The binder covers a surface of YjbL, a UPF0738 protein from Bacillus subtilis, that runs from a hydrophobic patch of strands, bordered by acidic loops, to helices carrying tyrosines, glutamates and asparagines.

Target sequence: MQNRIEILNATLSDDQLRLACQTEGNEAERKPSGQMLVDSDHFAFVYILELADSFEYVIIKEHVWPELKQAHAQKIPVVLEAGDQTIELAGLHEELEYLLENIKDNANYGEEMEEKVKRVFL

The binder is an 87-residue minibinder that meets this surface mainly with its strands.

Starting sequence: MLATAAVGIINVIEKDGKYSVRAILMLKRNSKPMRKFESYKTFDSEKEAQKFVDEQKSLIFENLEKYGLADKVSEPKQNKDFFQLVV

Folding the sequences together gives this model.
């Protein structure tokens, strides 16, 4: 069973991009893994968190991308607010840059995913 | 020495006539720190890069078997430019 965290909204300041989610009833301690992947079927960037015995997947869909682009342009730290935890998504900008380069002009991610990414980030 | 979860990622980037392949396998073992295997190589041809991709896929599956996850593997999402596996 895959552990998913959906991002509800993002608030950008000069110091951080704060990602809000709903983790009701989930108080597992979370650590950043520094790795991301792409979910081209759902048009999302996915940041991977470590739990004690598994991974957890932070799902960053299109409605967050405008704020994410702004944070990425200035390398503003991205933090997740999950219950009582605040977790910096370490390595996110390096991974995002790598994934954006991988998607650029690459129909193998699907034409719609490429077009959506290009429209916002490229 | 059994794992409880794994993530396998391989990406291929073509730039300036070169093909760069990054392969990563992350493993979680019962309350132990994440174990990470990582390889990166650049090739002059797509054929050589794809051969390396196939080798890295094989290594990922070998490690999944070694760590007791072979029976929990779902279908990876993949094409010539990427491989993503979540266990």
């Amino acid at each position: 069973m895959q552990n998913r965290i959906e991002i509800l909204n993002a608030t950008l300041s000069d110091d951080q991009l704060r990602l809000a989610c709903q983790t009701e009833g989930n108080e597992a301690e979370r650590k950043p893994s520094g790795q991301m992947l792409v979910d081209s079927d759902h048009f999302a960037f996915v940041y991977i968190l470590e739990l004690a015995d598994s991974f957890e997947y932070v799902i960053i869909k299109e409605h967050v991308w405008p704020e994410l682009k702004q944070a990425h342009a200035q390398k503003i730290p991205v933090v997740l607010e999950a219950g009582d935890q605040t977790i910096e998504l370490a390595g996110l900008h390096e991974e995002l840059e790598y994934l954006l380069e991988n998607i650029k002009d690459n129909a193998n991610y699907g034409e719609e995913m490429e077009e959506k990414v290009k429209r916002v980030f490229l | 020495m059994l794992a409880t979860a794994a993530v396998g990622i391989i990406n291929v980037i073509e730039k300036d006539g070169k093909y760069s392949v990054r392969a990563i396998l992350m493993l979680k073992r019962n309350s132990k720190p994440m174990r990470k295997f990582e390889s990166y190589k650049t090739f002059d041809s797509e054929k050589e890069a794809q051969k390396f991709v196939d080798e890295q896929k094989s290594l990922i599956f070998e490690n999944l078997e070694k760590y007791g996850l072979a029976d929990k593997v779902s279908e990876p999402k993949q094409n010539k430019d990427f491989f993503q596996l979540v266990v």

All structures and binding outcomes here are predictions, with no experimental measurements behind them. Each step applies one or more swaps to the parent, the best design so far.

## Step 1: position 81

The p.Asp81Arg variant, modelled in complex with the target, is seemingly a stronger binder and becomes the parent. In this binder loop, aspartate hydrogen-bonds to target Asn106 and Asn108. Arginine only rests against the latter, as binder Phe82 now does too. Shedding the negative charge may matter more than keeping those bonds.

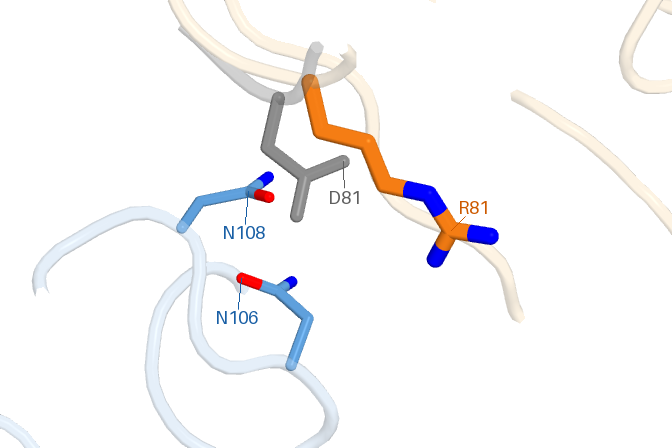
The p.Asp81Arg swap, with the old side chain gray, the new one orange, and target Asn106 and Asn108 blue. Dashes in these pictures mark polar contacts in a single prediction; the description keeps to bonds found in a majority of the models.

## Step 2: positions 12, 22, 30 and 81

Following p.Val12Ser, p.Arg22His, p.Asn30Leu and p.Arg81Thr, the target is predicted to be bound far worse than by the parent. The binder cannot be placed reliably. Losing the salt bridge from binder Arg22 to target Glu95 is a plausible cause, but no swap is isolated.

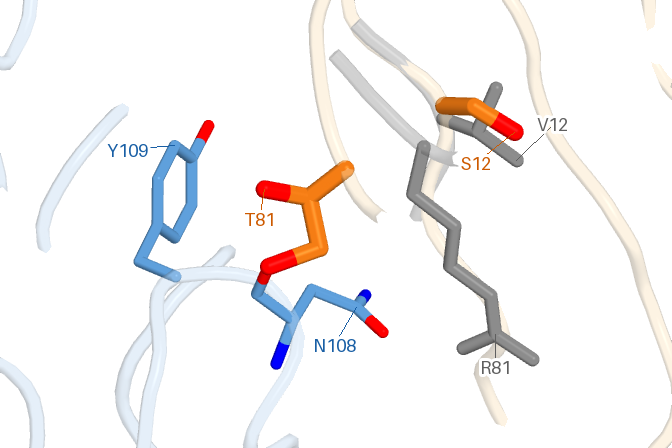
The p.Arg81Thr and p.Val12Ser swaps with target Asn108 and Tyr109, the old binder overlaid on the new pose.

## Step 3: position 36

Relative to the parent, p.Lys36Arg makes the computed interaction weaker. On binder strand 3, lysine only grazes target Gln35, whereas arginine hydrogen-bonds to it. Losses elsewhere, including the backbone bond from binder Val12 to target Asn102, may outweigh that gain.

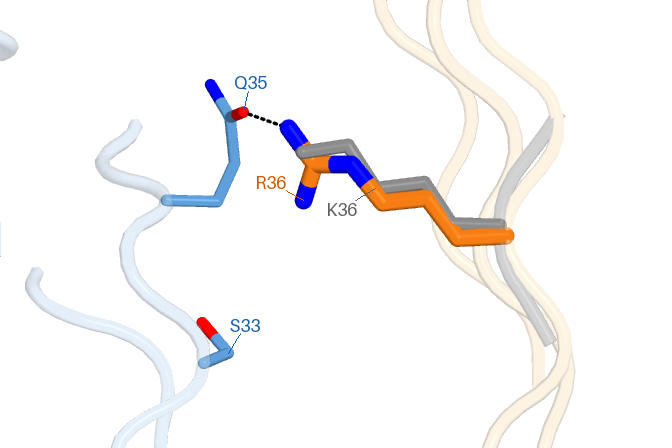
The p.Lys36Arg swap with target Ser33 and Gln35.

## Step 4: position 82

If the binder undergoes p.Phe82Asn, its complex is expected to form less readily. The phenylalanine on strand 5 lies against target Asn108 and Tyr109. Asparagine hydrogen-bonds to target Asn102 and Tyr109 but loses Asn108, and here the bonds apparently do not repay the lost ring.

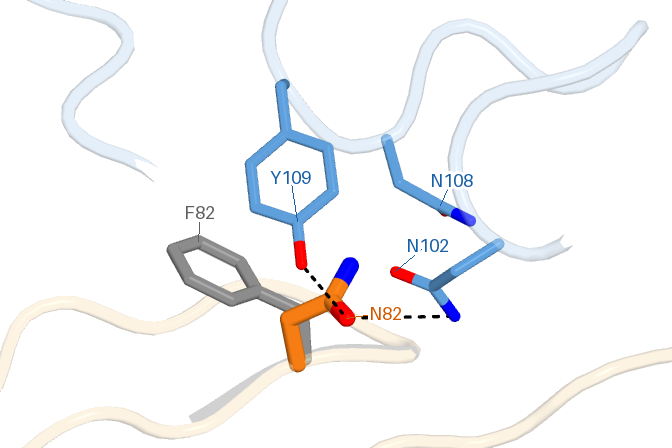
The p.Phe82Asn swap with target Asn102, Asn108 and Tyr109.

## Step 5: positions 24, 28, 79 and 82

With p.Ile24Thr, p.Lys28Tyr, p.Asn79Tyr and p.Phe82Tyr in place, predicted engagement is far worse than the parent's, and no dependable arrangement emerges. Tyrosine cannot reproduce the salt bridge from binder Lys28 to target Glu50, although any of the four swaps could contribute.

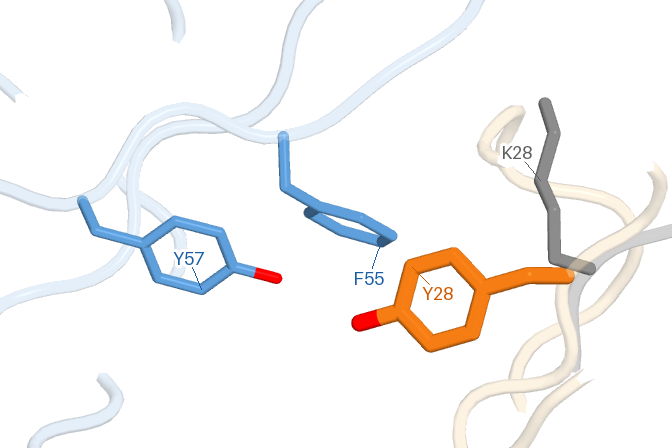
The p.Lys28Tyr swap with target Phe55 and Tyr57, the old binder overlaid on the new pose.

## Step 6: position 22

Modelled with the target, the p.Arg22Tyr variant seems a far weaker binder, with no trustworthy placement. The arginine on strand 2 pairs with target Glu95 and leans on target Tyr98. A neutral ring probably cannot replace its combination of reach and positive charge.

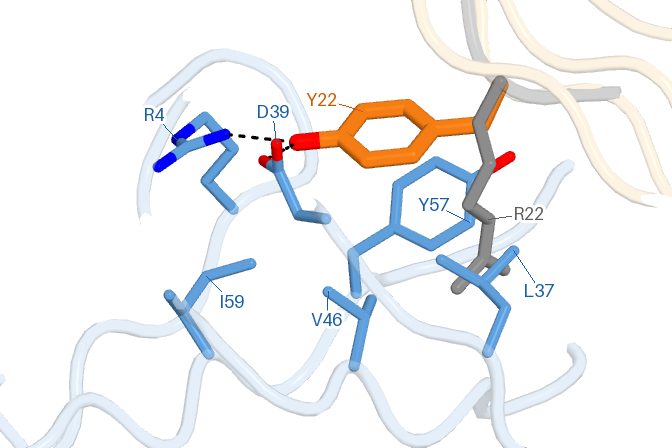
The p.Arg22Tyr swap with target residues including Leu37, Val46 and Tyr57, the old binder overlaid on the new pose.

## Step 7: position 34

Following p.Met34Ala, the target is expected to be bound far worse than by the parent. The loop methionine touches target Ser33, Glu50 and Phe55, and alanine loses only the serine. Less buried surface may contribute, but the contacts hardly explain so large a drop.

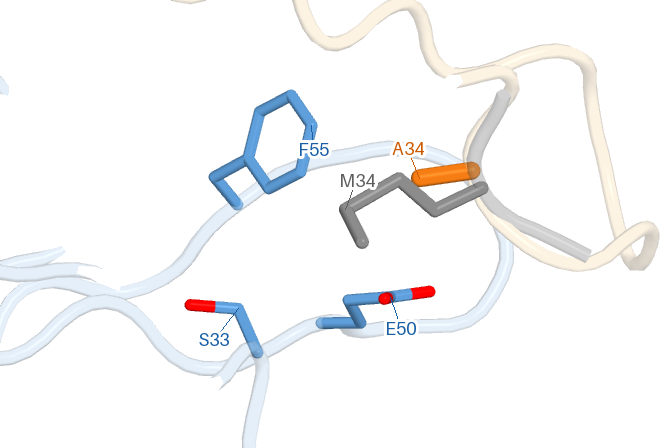
The p.Met34Ala swap with target Ser33, Glu50 and Phe55.

## Step 8: positions 29, 36, 81 and 82

Relative to the parent, p.Arg29Phe, p.Lys36Arg, p.Arg81Asn and p.Phe82Asn together make the predicted interaction stronger, and all four carry forward. Binder position 29 still skims target Ala52, and position 81 still meets target Asn108. Binder Arg36 hydrogen-bonds to target Gln35, and binder Asn82 to target Asn102 and Tyr109, this time also touching Asn108. These last two swaps each fare worse alone, so context seems to matter and no single swap earns the credit.

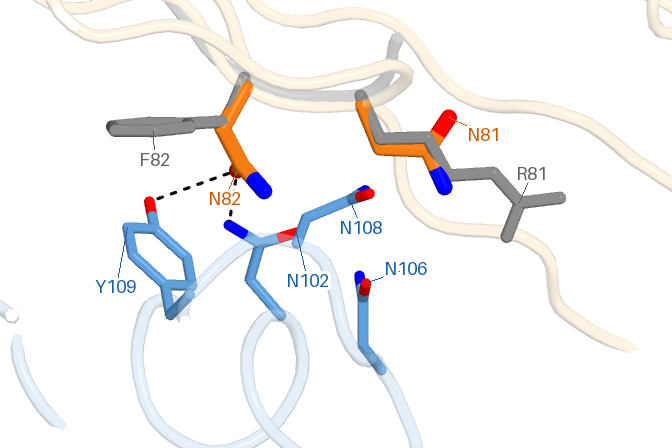
The p.Phe82Asn and p.Arg81Asn swaps with target Asn102, Asn106, Asn108 and Tyr109.

## Step 9: position 5

If the binder undergoes p.Ala5Tyr, the complex is predicted to form far less readily, and its geometry becomes uncertain. The alanine on strand 1 sits against target Phe55, where there is probably no room for a large ring.

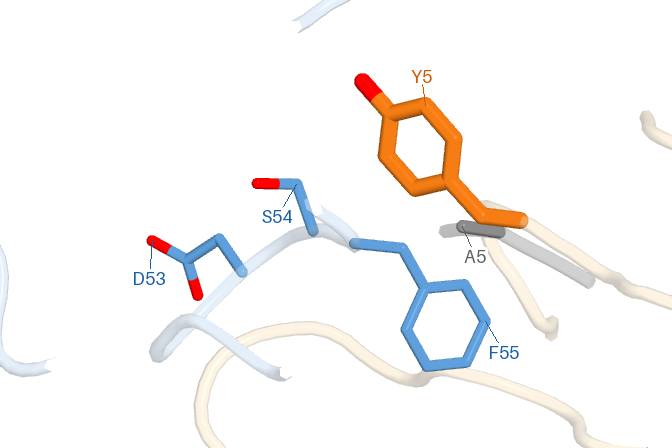
The p.Ala5Tyr swap with target Asp53, Ser54 and Phe55.

## Step 10: position 79

With p.Asn79Lys in place, the target is engaged worse than by the parent in the model. The asparagine on strand 4 hydrogen-bonds to the backbone of target Asn108. Lysine lies along target Asn108 and Tyr109 without that bond, suggesting that a short amide fits better.

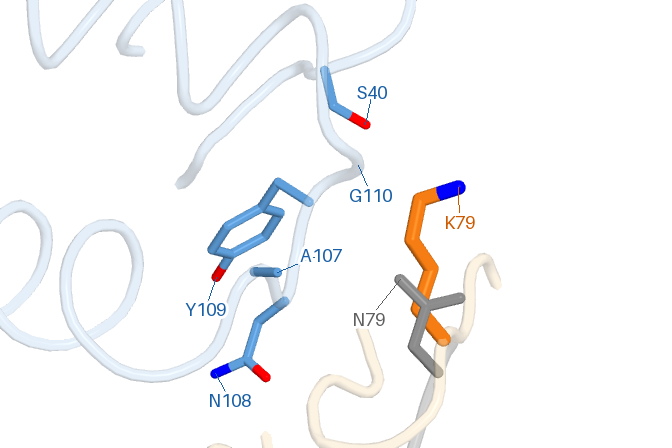
The p.Asn79Lys swap with target Ser40, Asn108, Tyr109 and their neighbors.

## Step 11: position 32

The p.Lys32Glu variant, modelled in the complex, is seemingly a slightly stronger binder and becomes the parent. Either loop residue only brushes target Glu50 and Ala52. The small benefit may be indirect, since binder Thr4 and Ala5 gain packing against target Asp53 and Ser54, respectively.

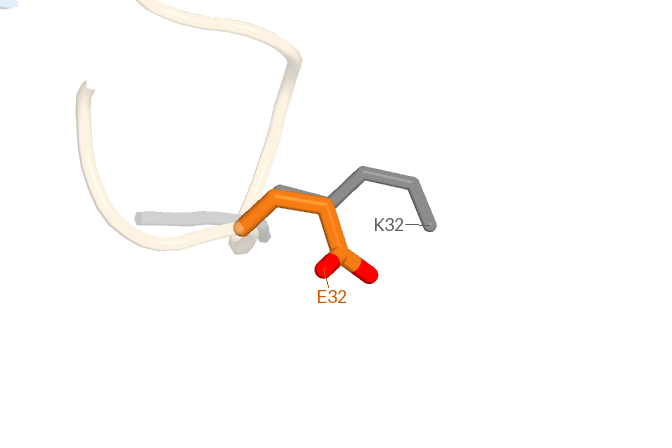
The p.Lys32Glu swap, with no target residue close enough to draw.

## Step 12: position 26

Following p.Met26Tyr, predicted binding is far worse than the parent's. The methionine on strand 2 nestles against target Gln35, Ile48 and Phe55. Tyrosine loses the isoleucine and hydrogen-bonds to the glutamine, which loses its bond to binder Arg36. A flexible, nonpolar chain appears to suit this patch better than a rigid ring.

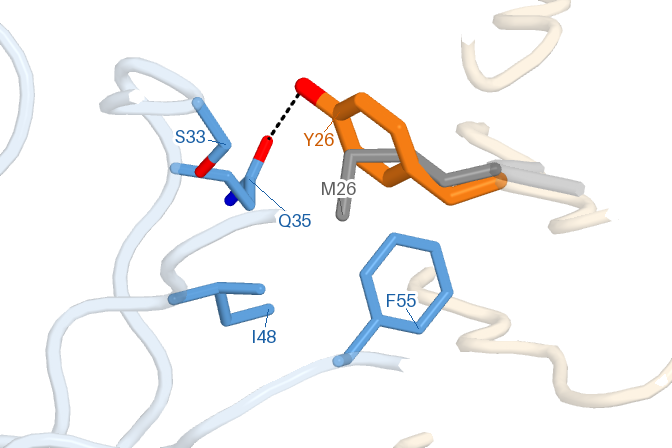
The p.Met26Tyr swap with target Ser33, Gln35, Ile48 and Phe55.

## Step 13: position 36

Relative to the parent, p.Arg36Thr weakens the modelled interaction. Arginine's hydrogen bond to target Gln35 disappears, as does the packing of binder Ile9 against that residue. Threonine makes no lasting contact, probably because it is too short.

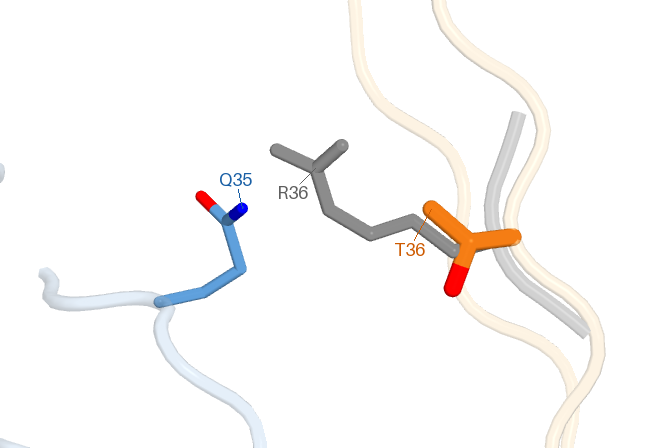
The p.Arg36Thr swap with target Gln35.

## Step 14: positions 2, 30, 34 and 86

If the binder undergoes p.Leu2Lys, p.Asn30Ser, p.Met34Ala and p.Val86Ile, the complex is expected to form about as readily, so the parent stays. Binder position 2 remains off the interface, and binder Ala34 again loses target Ser33. Binder Ser30 gains a hydrogen bond to target Asp53, and binder Ile86 reaches target Met1 as well as Tyr57. These gains may offset the alanine, which is costly alone in step 7.

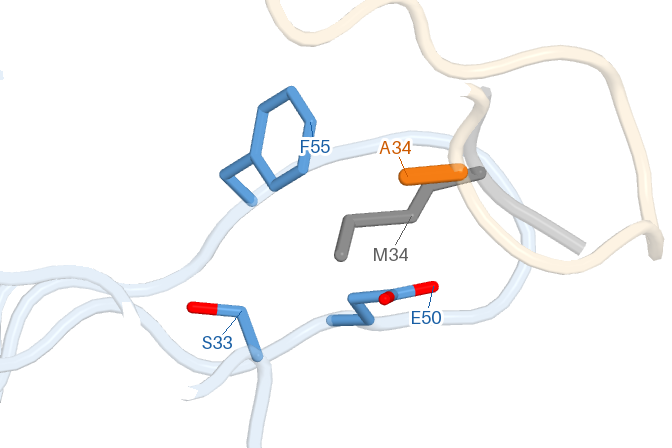
The p.Met34Ala swap with target Ser33, Glu50 and Phe55.

## Step 15: position 9

Modelled with the target, the p.Ile9Leu variant seems no different as a binder and is not kept. Both isomers reach from strand 1 to target Gln35 and Leu37, so the branching appears to matter little.

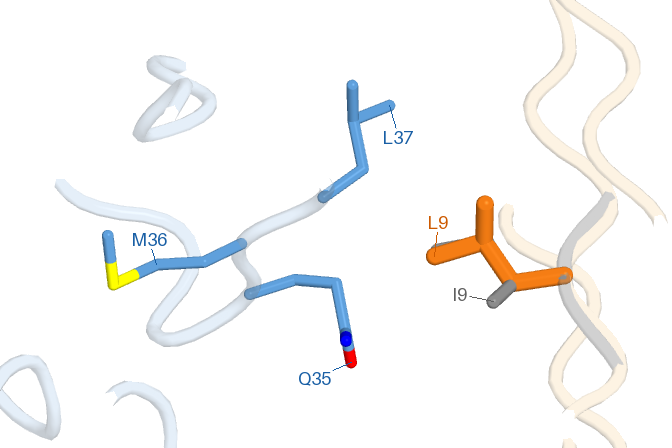
The p.Ile9Leu swap with target Gln35, Met36 and Leu37.

## Step 16: position 26

Following p.Met26Val, the target is predicted to be bound worse than by the parent. Valine keeps target Phe55 but falls short of Gln35 and Ile48. Both replacements for binder Met26 lose target Ile48, which suggests that reaching it matters.

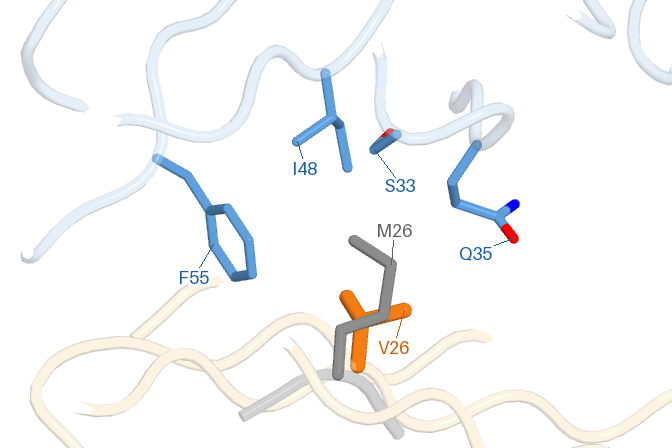
The p.Met26Val swap with target Ser33, Gln35, Ile48 and Phe55.

## Step 17: positions 5, 13, 30 and 82

Relative to the parent, p.Ala5Ile, p.Ile13Phe, p.Asn30Arg and p.Asn82Met make the computed interaction weaker. Binder Ile5 keeps alanine's partners, and binder Arg30 gains a salt bridge to target Asp53. However, binder Phe13 loses target Tyr98, binder Met82 lacks asparagine's hydrogen bonds, and binder Val7 and Val86 leave target Tyr57. The losses may dominate, though no one swap can be blamed.

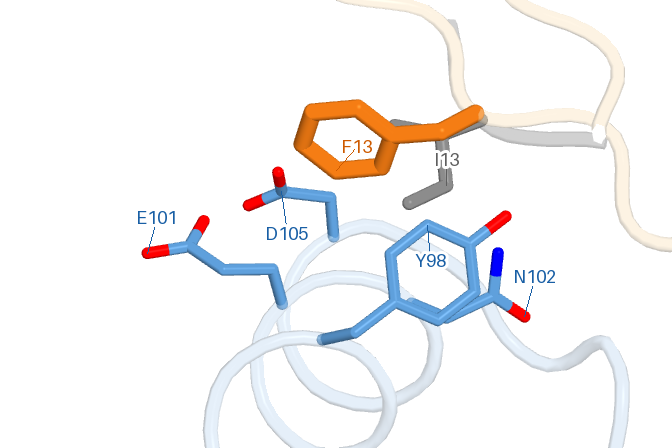
The p.Ile13Phe swap with target Tyr98, Glu101, Asn102 and Asp105.

## Step 18: position 81

With p.Asn81Thr in place, the target is expected to be engaged about as well as by the parent, which stays. Threonine turns a glancing contact with target Asn108 into a hydrogen bond. As in step 1, such bonding from this position seems to count for little.

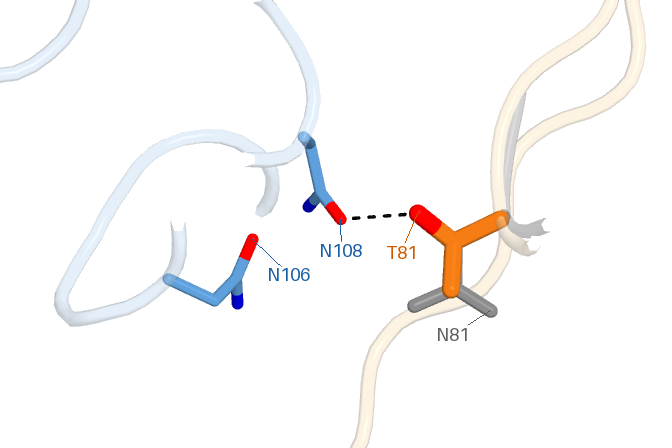
The p.Asn81Thr swap with target Asn106 and Asn108.

## The best design and what the target favors

The best design is the step 11 variant, predicted to bind far better than the start. Its net swaps are p.Arg29Phe, p.Lys32Glu, p.Lys36Arg, p.Asp81Asn and p.Phe82Asn.

Final sequence: MLATAAVGIINVIEKDGKYSVRAILMLKFNSEPMRRFESYKTFDSEKEAQKFVDEQKSLIFENLEKYGLADKVSEPKQNKNNFQLVV

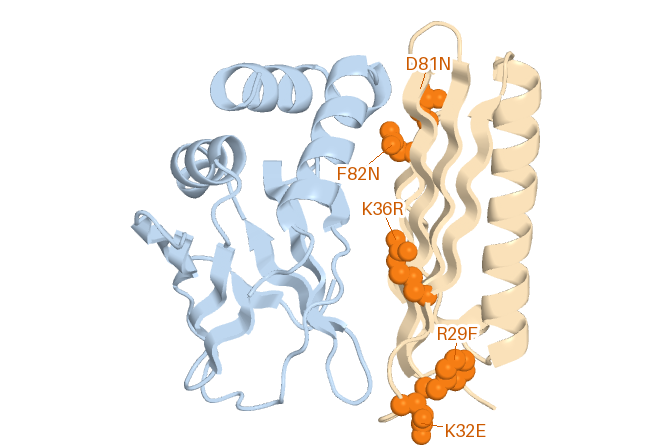
The final complex, with the target pale blue, the binder pale orange, and side chains that differ from the start as orange spheres.

The predictions favor closely fitted nonpolar side chains over target Leu37, Ile48 and Phe55. On the binder, that means alanine at 5, isoleucine or leucine at 9, methionine at 26 and, depending on context, methionine at 34. Around this patch they favor binder Arg22 facing target Glu95, binder Asn79 bonding to the backbone of target Asn108 and, less certainly, binder Lys28 facing target Glu50.

Binder Arg36 and Asn82 are favored as part of a combination, while position 81 appears to accept several nonacidic residues. The binder swaps to avoid, by these predictions, are tyrosine at 5, 22 or 26, short side chains at 26 or 36, and lysine at 79. An added hydrogen bond is no assurance of better predicted binding, especially when it costs packing.